# Fitting a minibinder to a DUF4286 protein

A phenylalanine on one strand of the target sits amid the site studied here, with the binder's opening loop running alongside it and the binder's first helix lying against it. The target is a DUF4286 domain-containing protein from Bacteroidota, possibly just one domain of it, and the minibinder has 67 residues.

Target sequence: MIIYNVTIQVDWSIHEDWLQWMNSVHIPETLNTGMFTHHRLVRLLEVEETDGPTYAVQYFTPTVFNYHQFKDNFSGYIRQKEIENWGDKMISFATVMQVVDEV

Starting binder: QIEVYNSSKNPKARARMLRLLLALGVNPTQVELNMPESDFDPDSSEEDREEFRRAYAAFMAERRRQQ

Backbone model:
Amino acid sequence: MIIYNVTIQVDWSIHEDWLQWMNSVHIPETLNTGMFTHHRLVRLLEVEETDGPTYAVQYFTPTVFNYHQFKDNFSGYIRQKEIENWGDKMISFATVMQVVDEV
Amino acid sequence: QIEVYNSSKNPKARARMLRLLLALGVNPTQVELNMPESDFDPDSSEEDREEFRRAYAAFMAERRRQQ
Repeated sequence: MIIYNVTIQVDWSIHEDWLQWMNSVHIPETLNTGMFTHHRLVRLLEVEETDGPTYAVQYFTPTVFNYHQFKDNFSGYIRQKEIENWGDKMISFATVMQVVDEV
Repeated sequence: QIEVYNSSKNPKARARMLRLLLALGVNPTQVELNMPESDFDPDSSEEDREEFRRAYAAFMAERRRQQ
């Protein structure tokens, strides 16, 4: 199981609008690529929030092949839409992870 | 390697990225840095550029401690 994890900090001024857009637009669009089976959206607790709240969205897929297909064919235009909507008020970074154990 | 999605020419947004990475305990040696000040918007204020320089100095200090 592979996790494409995106950590996101948003300006306080866009927080509620961004969260609604994430749930109603961005996450459905990412899942509709067919590359991921499901997602999890979490807010990070116990972190400095002066610049804004921090979230992580995790997209799950059974194969690294699907992740590479997403990166090669879809991620560019999806990120471009983020930039067009939110500009400098949203920053993010990604880590790709393999599940090695779970309870 | 950690993939940073910030392509902004805004020094304040880049400073926020560096502070976020440190706040989350990201090892700075795992981040590919390419943040030349020459890429910043020419209209960026000196105050915002100084904010970036402070964040960059803190990030690079932690990077040296991790090496």

All structures and all shifts in binding described here come from computation, with no measurement to confirm them. Each variant is built on the best design so far, the incumbent, and compared with it. Replacements always refer to the binder.

## 1. What happens with Y5T and N10K together?

The variant scores level with the starting design, which stays. In the binder's loop, Tyr5 hydrogen-bonds to the target's Tyr4 and packs against Val6, Arg79, Ser92 and Ala94. The smaller threonine keeps the backbone pairing with Ser92, adds hydrogen bonds there and rests on Phe93 and Ala94. Binder Lys10 turns asparagine's hydrogen bond with the target's Asp88 into a salt bridge, while Ser8 and Ala13 let go of that aspartate. Gains and losses may cancel.

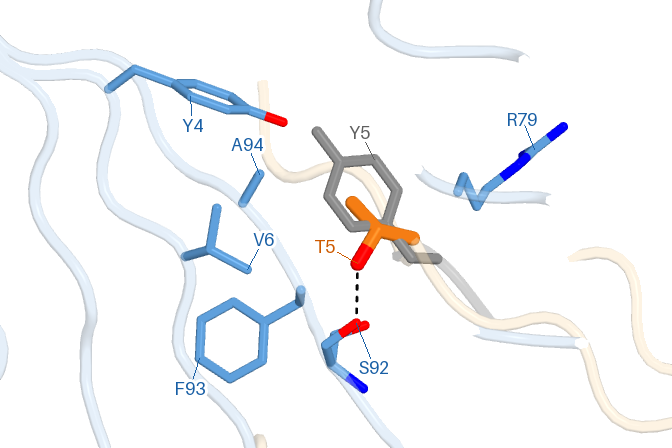
Y5T near target Tyr4, Val6, Arg79 and Ser92 to Ala94, with the old side chain gray, the new one orange and target residues blue. These views use one predicted model apiece and draw its polar contacts as dashes; some don't hold up in repeat predictions, and the text doesn't count them.

## 2. How does Y5L fare?

Y5L is predicted to strengthen binding and becomes the incumbent. Leucine gives up tyrosine's contacts with the target's Tyr4, but retains Val6, Arg79, Ser92 and Ala94 and adds packing on Phe93. A compact, branched hydrocarbon seems to suit this spot beside the strand, even without a hydrogen-bonding tip.

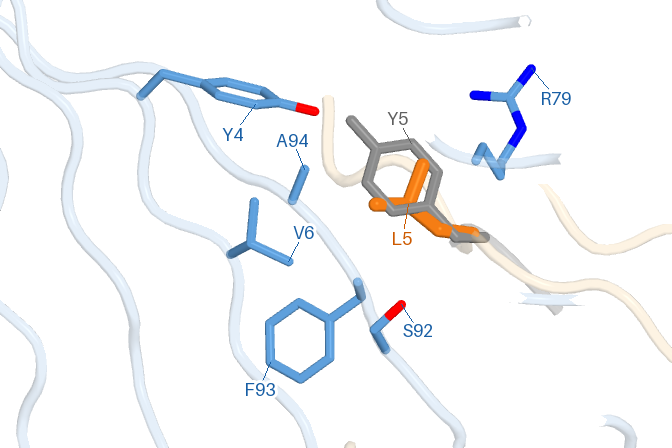
Y5L beside target Tyr4, Val6, Arg79, Ser92, Phe93 and Ala94.

## 3. What do R14W and M17I do in the first helix?

Together they leave predicted binding about the same, and neither is kept. Binder position 14 has no lasting target contact as arginine or tryptophan. Met17 lies against the target's Ile91 and Ser92, whereas the shorter isoleucine reaches only Ile91. Binder Arg16 gains a salt bridge to the target's Asp11, without net benefit.

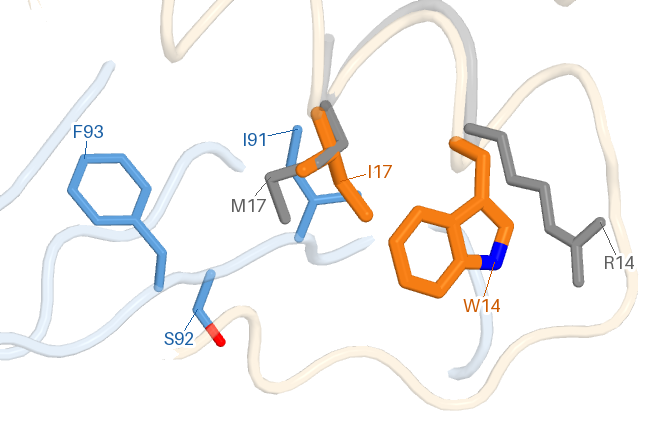
M17I and R14W, with target Ile91, Ser92 and Phe93.

## 4. How does L5M compare?

Methionine scores below the incumbent, so leucine stays. It preserves the backbone pairing with the target's Ser92 but loses packing on Val6 and Ser92. Both side chains are hydrophobic, which suggests that shape matters too: a flexible, unbranched chain may fill this space less snugly.

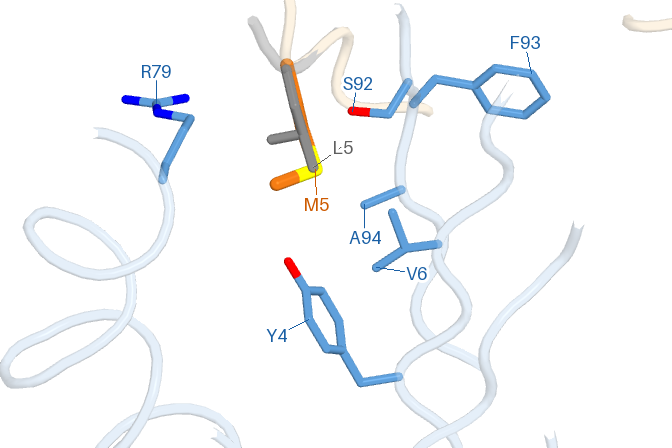
L5M with target Tyr4, Val6, Arg79 and Ser92 to Ala94.

## 5. What follows from L24E?

Predicted binding weakens, and the variant is dropped. From the binder's first helix, Leu24 spans the target's Leu44 and Phe93, while glutamate touches only Phe93. A carboxylate is costly to strip of water, and these nonpolar neighbors probably offer little in return.

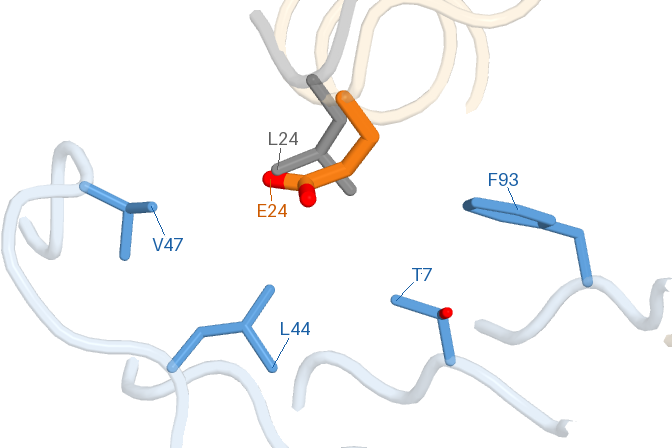
L24E near target Thr7, Leu44, Val47 and Phe93.

## 6. And L20K, one helical turn earlier?

L20K scores below the incumbent and is set aside. Binder Leu20 rests on the target's Gln9, Ile91 and Phe93. Lysine keeps Gln9 but leaves the two hydrophobic residues, hydrogen-bonding instead to the target's Thr54 and the backbone of Glu48. The salt bridge from binder Arg19 to target Asp51 also goes. The new polar contacts apparently cannot repay these losses.

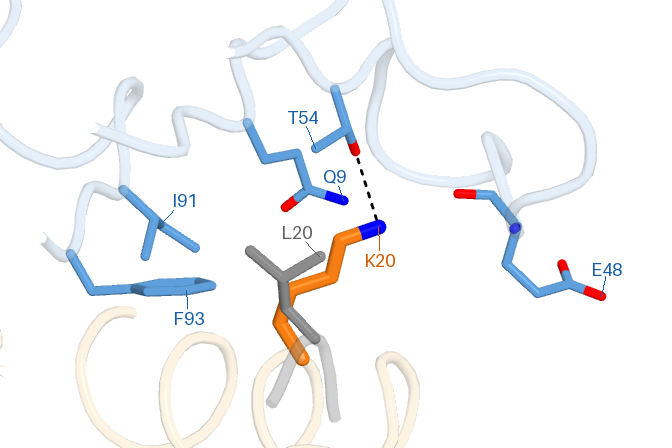
L20K among target Gln9, Glu48, Thr54, Ile91 and Phe93.

## 7. What comes of pairing N6L with S7R?

The pair scores above the incumbent, and both replacements are carried forward. In the binder's loop, Asn6 packs against the target's Ile83, whereas leucine only grazes Arg79, Asp88, Ile91 and Ser92. Position 7 makes no persistent contact before or after. These contacts do not explain the gain, and neither replacement can be credited alone.

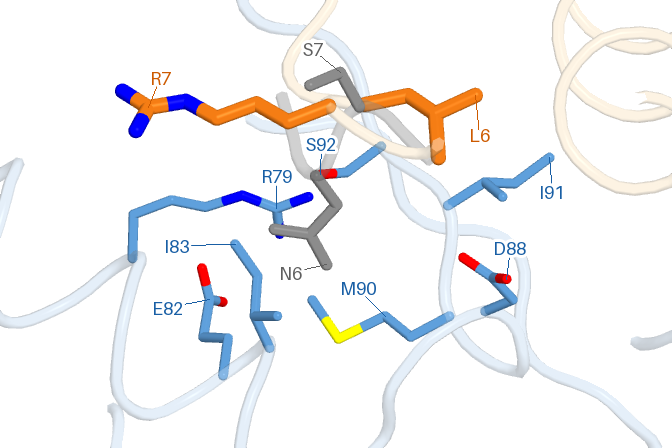
N6L and S7R near target Arg79, Ile83, Asp88, Ile91 and Ser92.

## 8. What does I2N do near the start of the chain?

I2N is predicted to weaken binding greatly, so isoleucine remains. Binder Ile2 covers the target's Phe93 and Thr95. Asparagine exchanges that packing for a hydrogen bond to Thr95, and binder Leu5 slips off the target's Ala94. The isoleucine probably helps pin the loop along the strand.

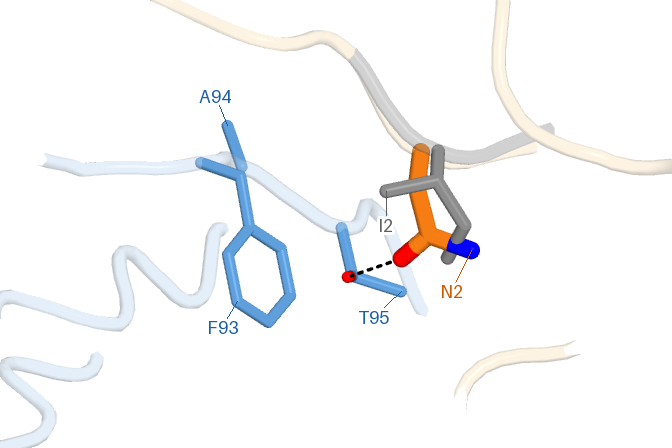
I2N beside target Phe93, Ala94 and Thr95.

## 9. How does the design respond to R16N?

It scores far below the incumbent, and Arg16 is retained. This arginine in the binder's first helix hydrogen-bonds to the target's Gln9 and to the backbones of Asp51 and Asp88. The short asparagine holds only Asp51. Binder Asn10 and Ala13 also lose the target's Asp88, and Arg19 loses its salt bridge. Arginine's reach and positive charge seem well suited to linking these acidic loops.

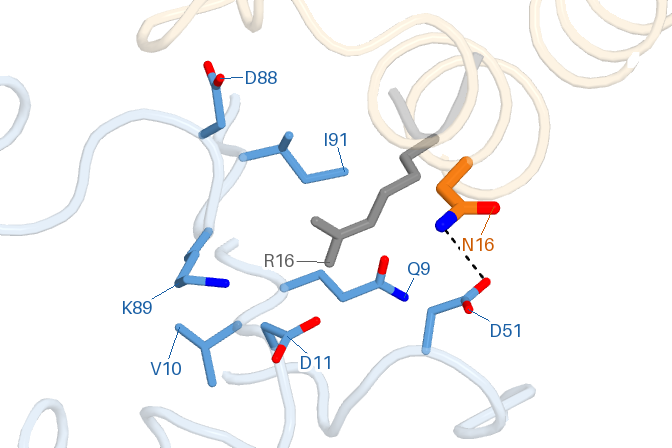
R16N with target Gln9, Asp11, Asp51, Asp88 and Ile91.

## 10. Where do L5Y and L6Q lead?

This variant falls far below the incumbent in score and is discarded. Binder Tyr5 regains its hydrogen bond to the target's Tyr4, but lacks Leu5's packing on Phe93 and the bond Leu5's backbone now makes to Arg79. Binder Gln6 settles against the target's Ile91. Variant 2 suggests that tyrosine bears some of the cost, though glutamine's share is unknown.

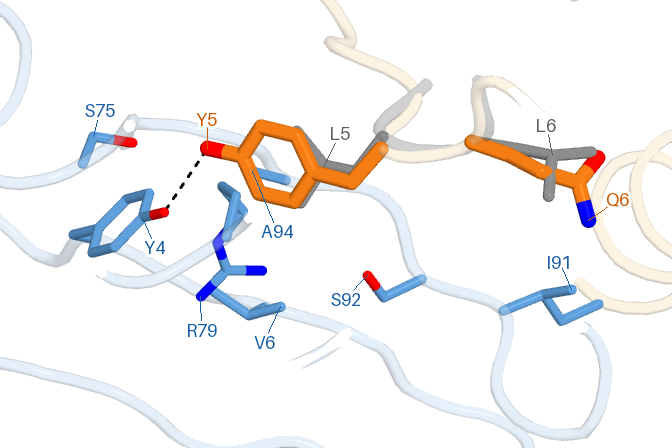
L5Y and L6Q near target Tyr4, Val6, Arg79, Ile91, Ser92 and Ala94.

## 11. What is the effect of L21R?

Predicted binding weakens sharply, and leucine stays. Either side chain, projecting from the binder's first helix, packs on the target's Phe93. With arginine, however, binder Ile2 loses the target's Thr95 and Leu20 loses Gln9. A bulky charged group here may unsettle the surrounding hydrophobic cluster.

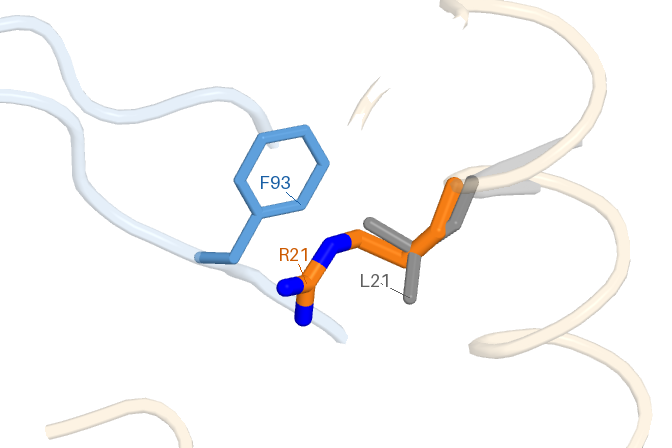
L21R next to target Phe93.

## 12. How does L5F perform?

Phenylalanine scores below the incumbent and is not adopted. It keeps Leu5's packing on the target's Ser92, Phe93 and Ala94 and extends it to Val6 and Arg79, but the backbone hydrogen bond to Arg79 is lost. Touching more residues need not mean fitting better, and the rigid ring may seat the loop less well.

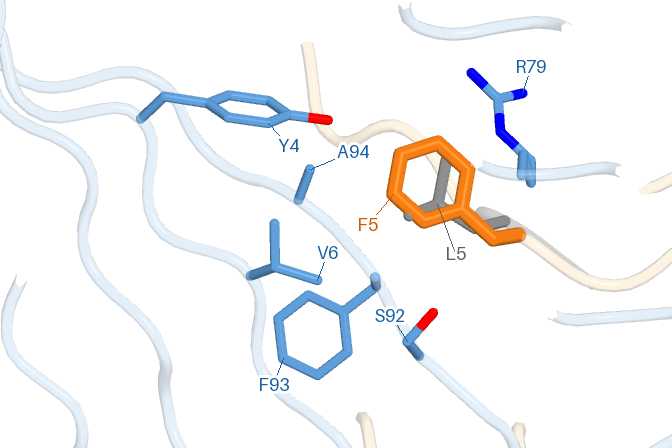
L5F among target Tyr4, Val6, Arg79 and Ser92 to Ala94.

## 13. What does R14W do on its own?

R14W is predicted to strengthen binding and joins the incumbent. Neither side chain at this helix position holds a target contact, although binder Leu6 now packs on the target's Ile91. Any benefit is presumably indirect, perhaps through the way the binder's helix and loop sit together. Variant 3 showed no gain, but it included M17I and came before the replacements at positions 6 and 7.

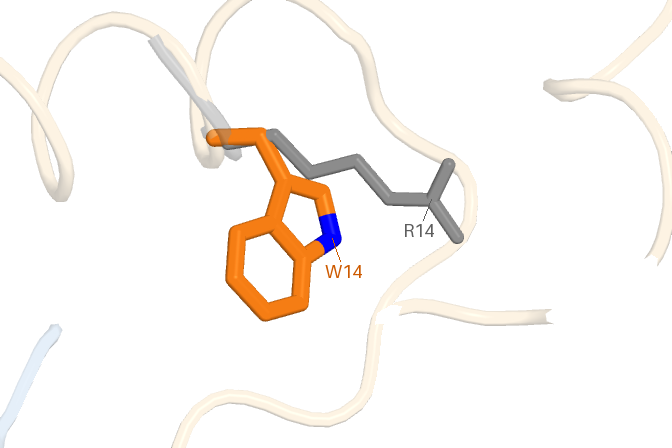
R14W, with no target residue near enough to be drawn.

## 14. What about E3K combined with L5F?

The combination scores below the incumbent, and both are left behind. In the binder's loop, Glu3 forms a salt bridge with the target's Lys71. Lysine cannot, though its backbone still pairs with the target's Ala94. Binder Phe5 again lacks the backbone bond to the target's Arg79. Since L5F was unfavorable alone, the cost of the charge reversal is unclear.

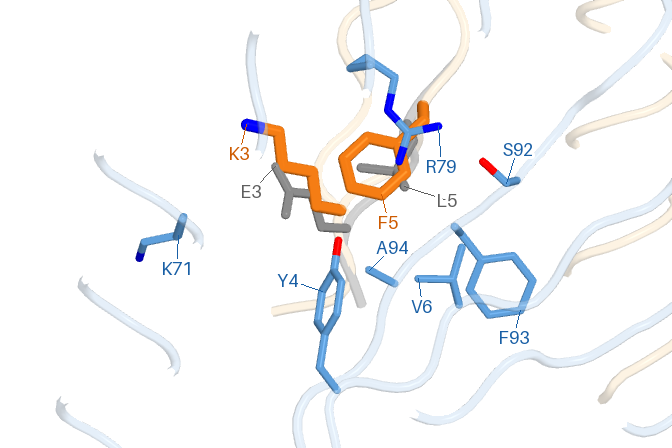
L5F and E3K near target Val6, Lys71, Arg79 and Ser92 to Ala94.

## 15. What results from L6E with M17L?

Together they are predicted to weaken binding substantially, and the incumbent stands. Binder Glu6 abandons leucine's packing on the target's Ile91 and brings a negative charge close to Asp88. Binder Leu17 keeps the target's Ile91 but misses Ser92, while Leu20 loses Gln9 and Ile91. Repulsion and looser packing may both contribute.

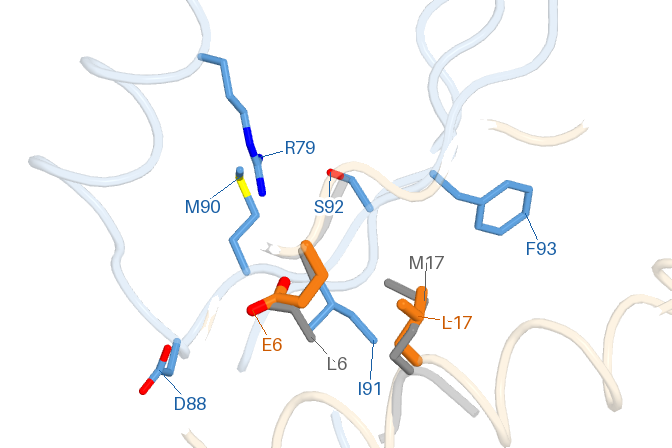
L6E and M17L near target Arg79, Asp88, Ile91, Ser92 and Phe93.

## 16. How does L5F behave with Trp14 in place?

Once more it scores below the incumbent, leaving Leu5 in place. The ring packs against the target's Val6, Arg79 and Ser92 to Ala94, and the backbone bond to Arg79 disappears as before. A new contact between binder Arg7 and target Ile83 does not make up the difference.

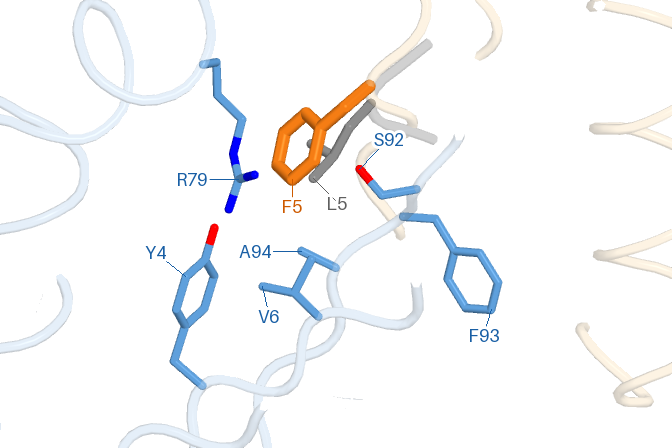
L5F alongside target Tyr4, Val6, Arg79 and Ser92 to Ala94.

## 17. What does L21D bring?

It brings a large drop in predicted binding and is rejected. Binder Leu21 lies against the target's Phe93, which the short aspartate hardly reaches. With both a positive and a negative side chain faring poorly, this position most likely needs to be nonpolar.

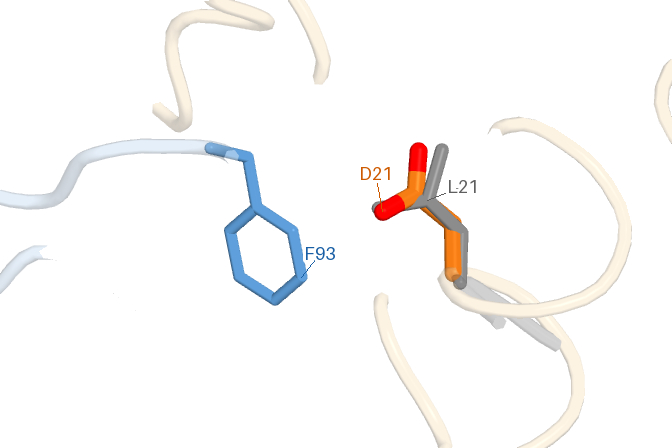
L21D beside target Phe93.

## 18. What changes with R19H?

The variant scores about even with the incumbent, which is kept. Arg19, in the binder's first helix, forms a salt bridge with the target's Asp51, while histidine makes no stable contact. The bridge appears to add little, perhaps because water competes for both charges.

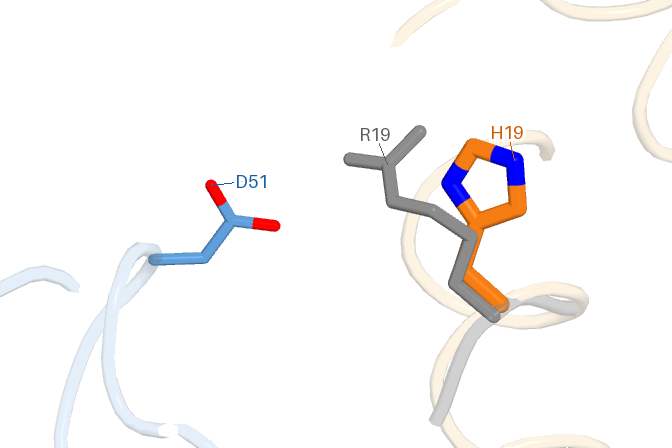
R19H near target Asp51.

## The resulting design

The best design carries Y5L, N6L, S7R and R14W. It scores far above the start, and its interface is predicted with confidence.

Final binder: QIEVLLRSKNPKAWARMLRLLLALGVNPTQVELNMPESDFDPDSSEEDREEFRRAYAAFMAERRRQQ

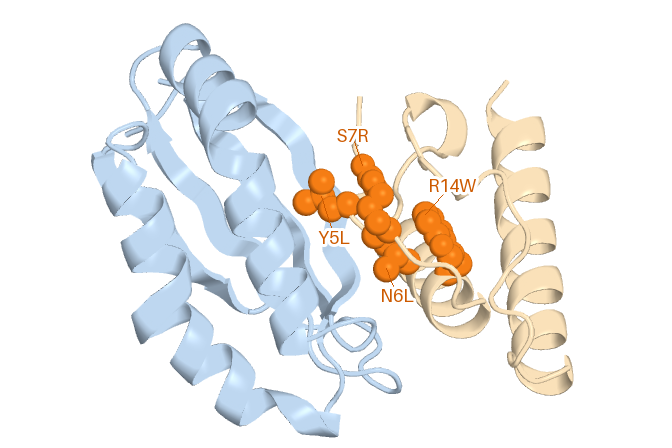
The final complex, with the target pale blue, the binder pale orange and the side chains that differ from the start as orange spheres.

## What this target wants from a binder

Above all, the predictions favor hydrophobic cover for the target's Phe93 and its neighbors, supplied by binder Ile2, Leu5, Leu20, Leu21 and Leu24. The polar or charged replacements tried at positions 2, 20, 21 and 24 all weaken predicted binding, even when they add hydrogen bonds.

Along the target's strand, binder positions 3 and 5 pair their backbones with Ala94 and Ser92. Leucine is favored at 5 over methionine or an aromatic ring. Binder Leu6 and Met17 rest on the target's Ile91, and an acid at 6, close to the target's Asp88, is probably best avoided.

Near the target's Asp51, the predictions favor a long, basic arginine at binder position 16, while the salt bridge from position 19 looks dispensable. They also favor tryptophan at 14 in this design, although it has no steady contact with the target.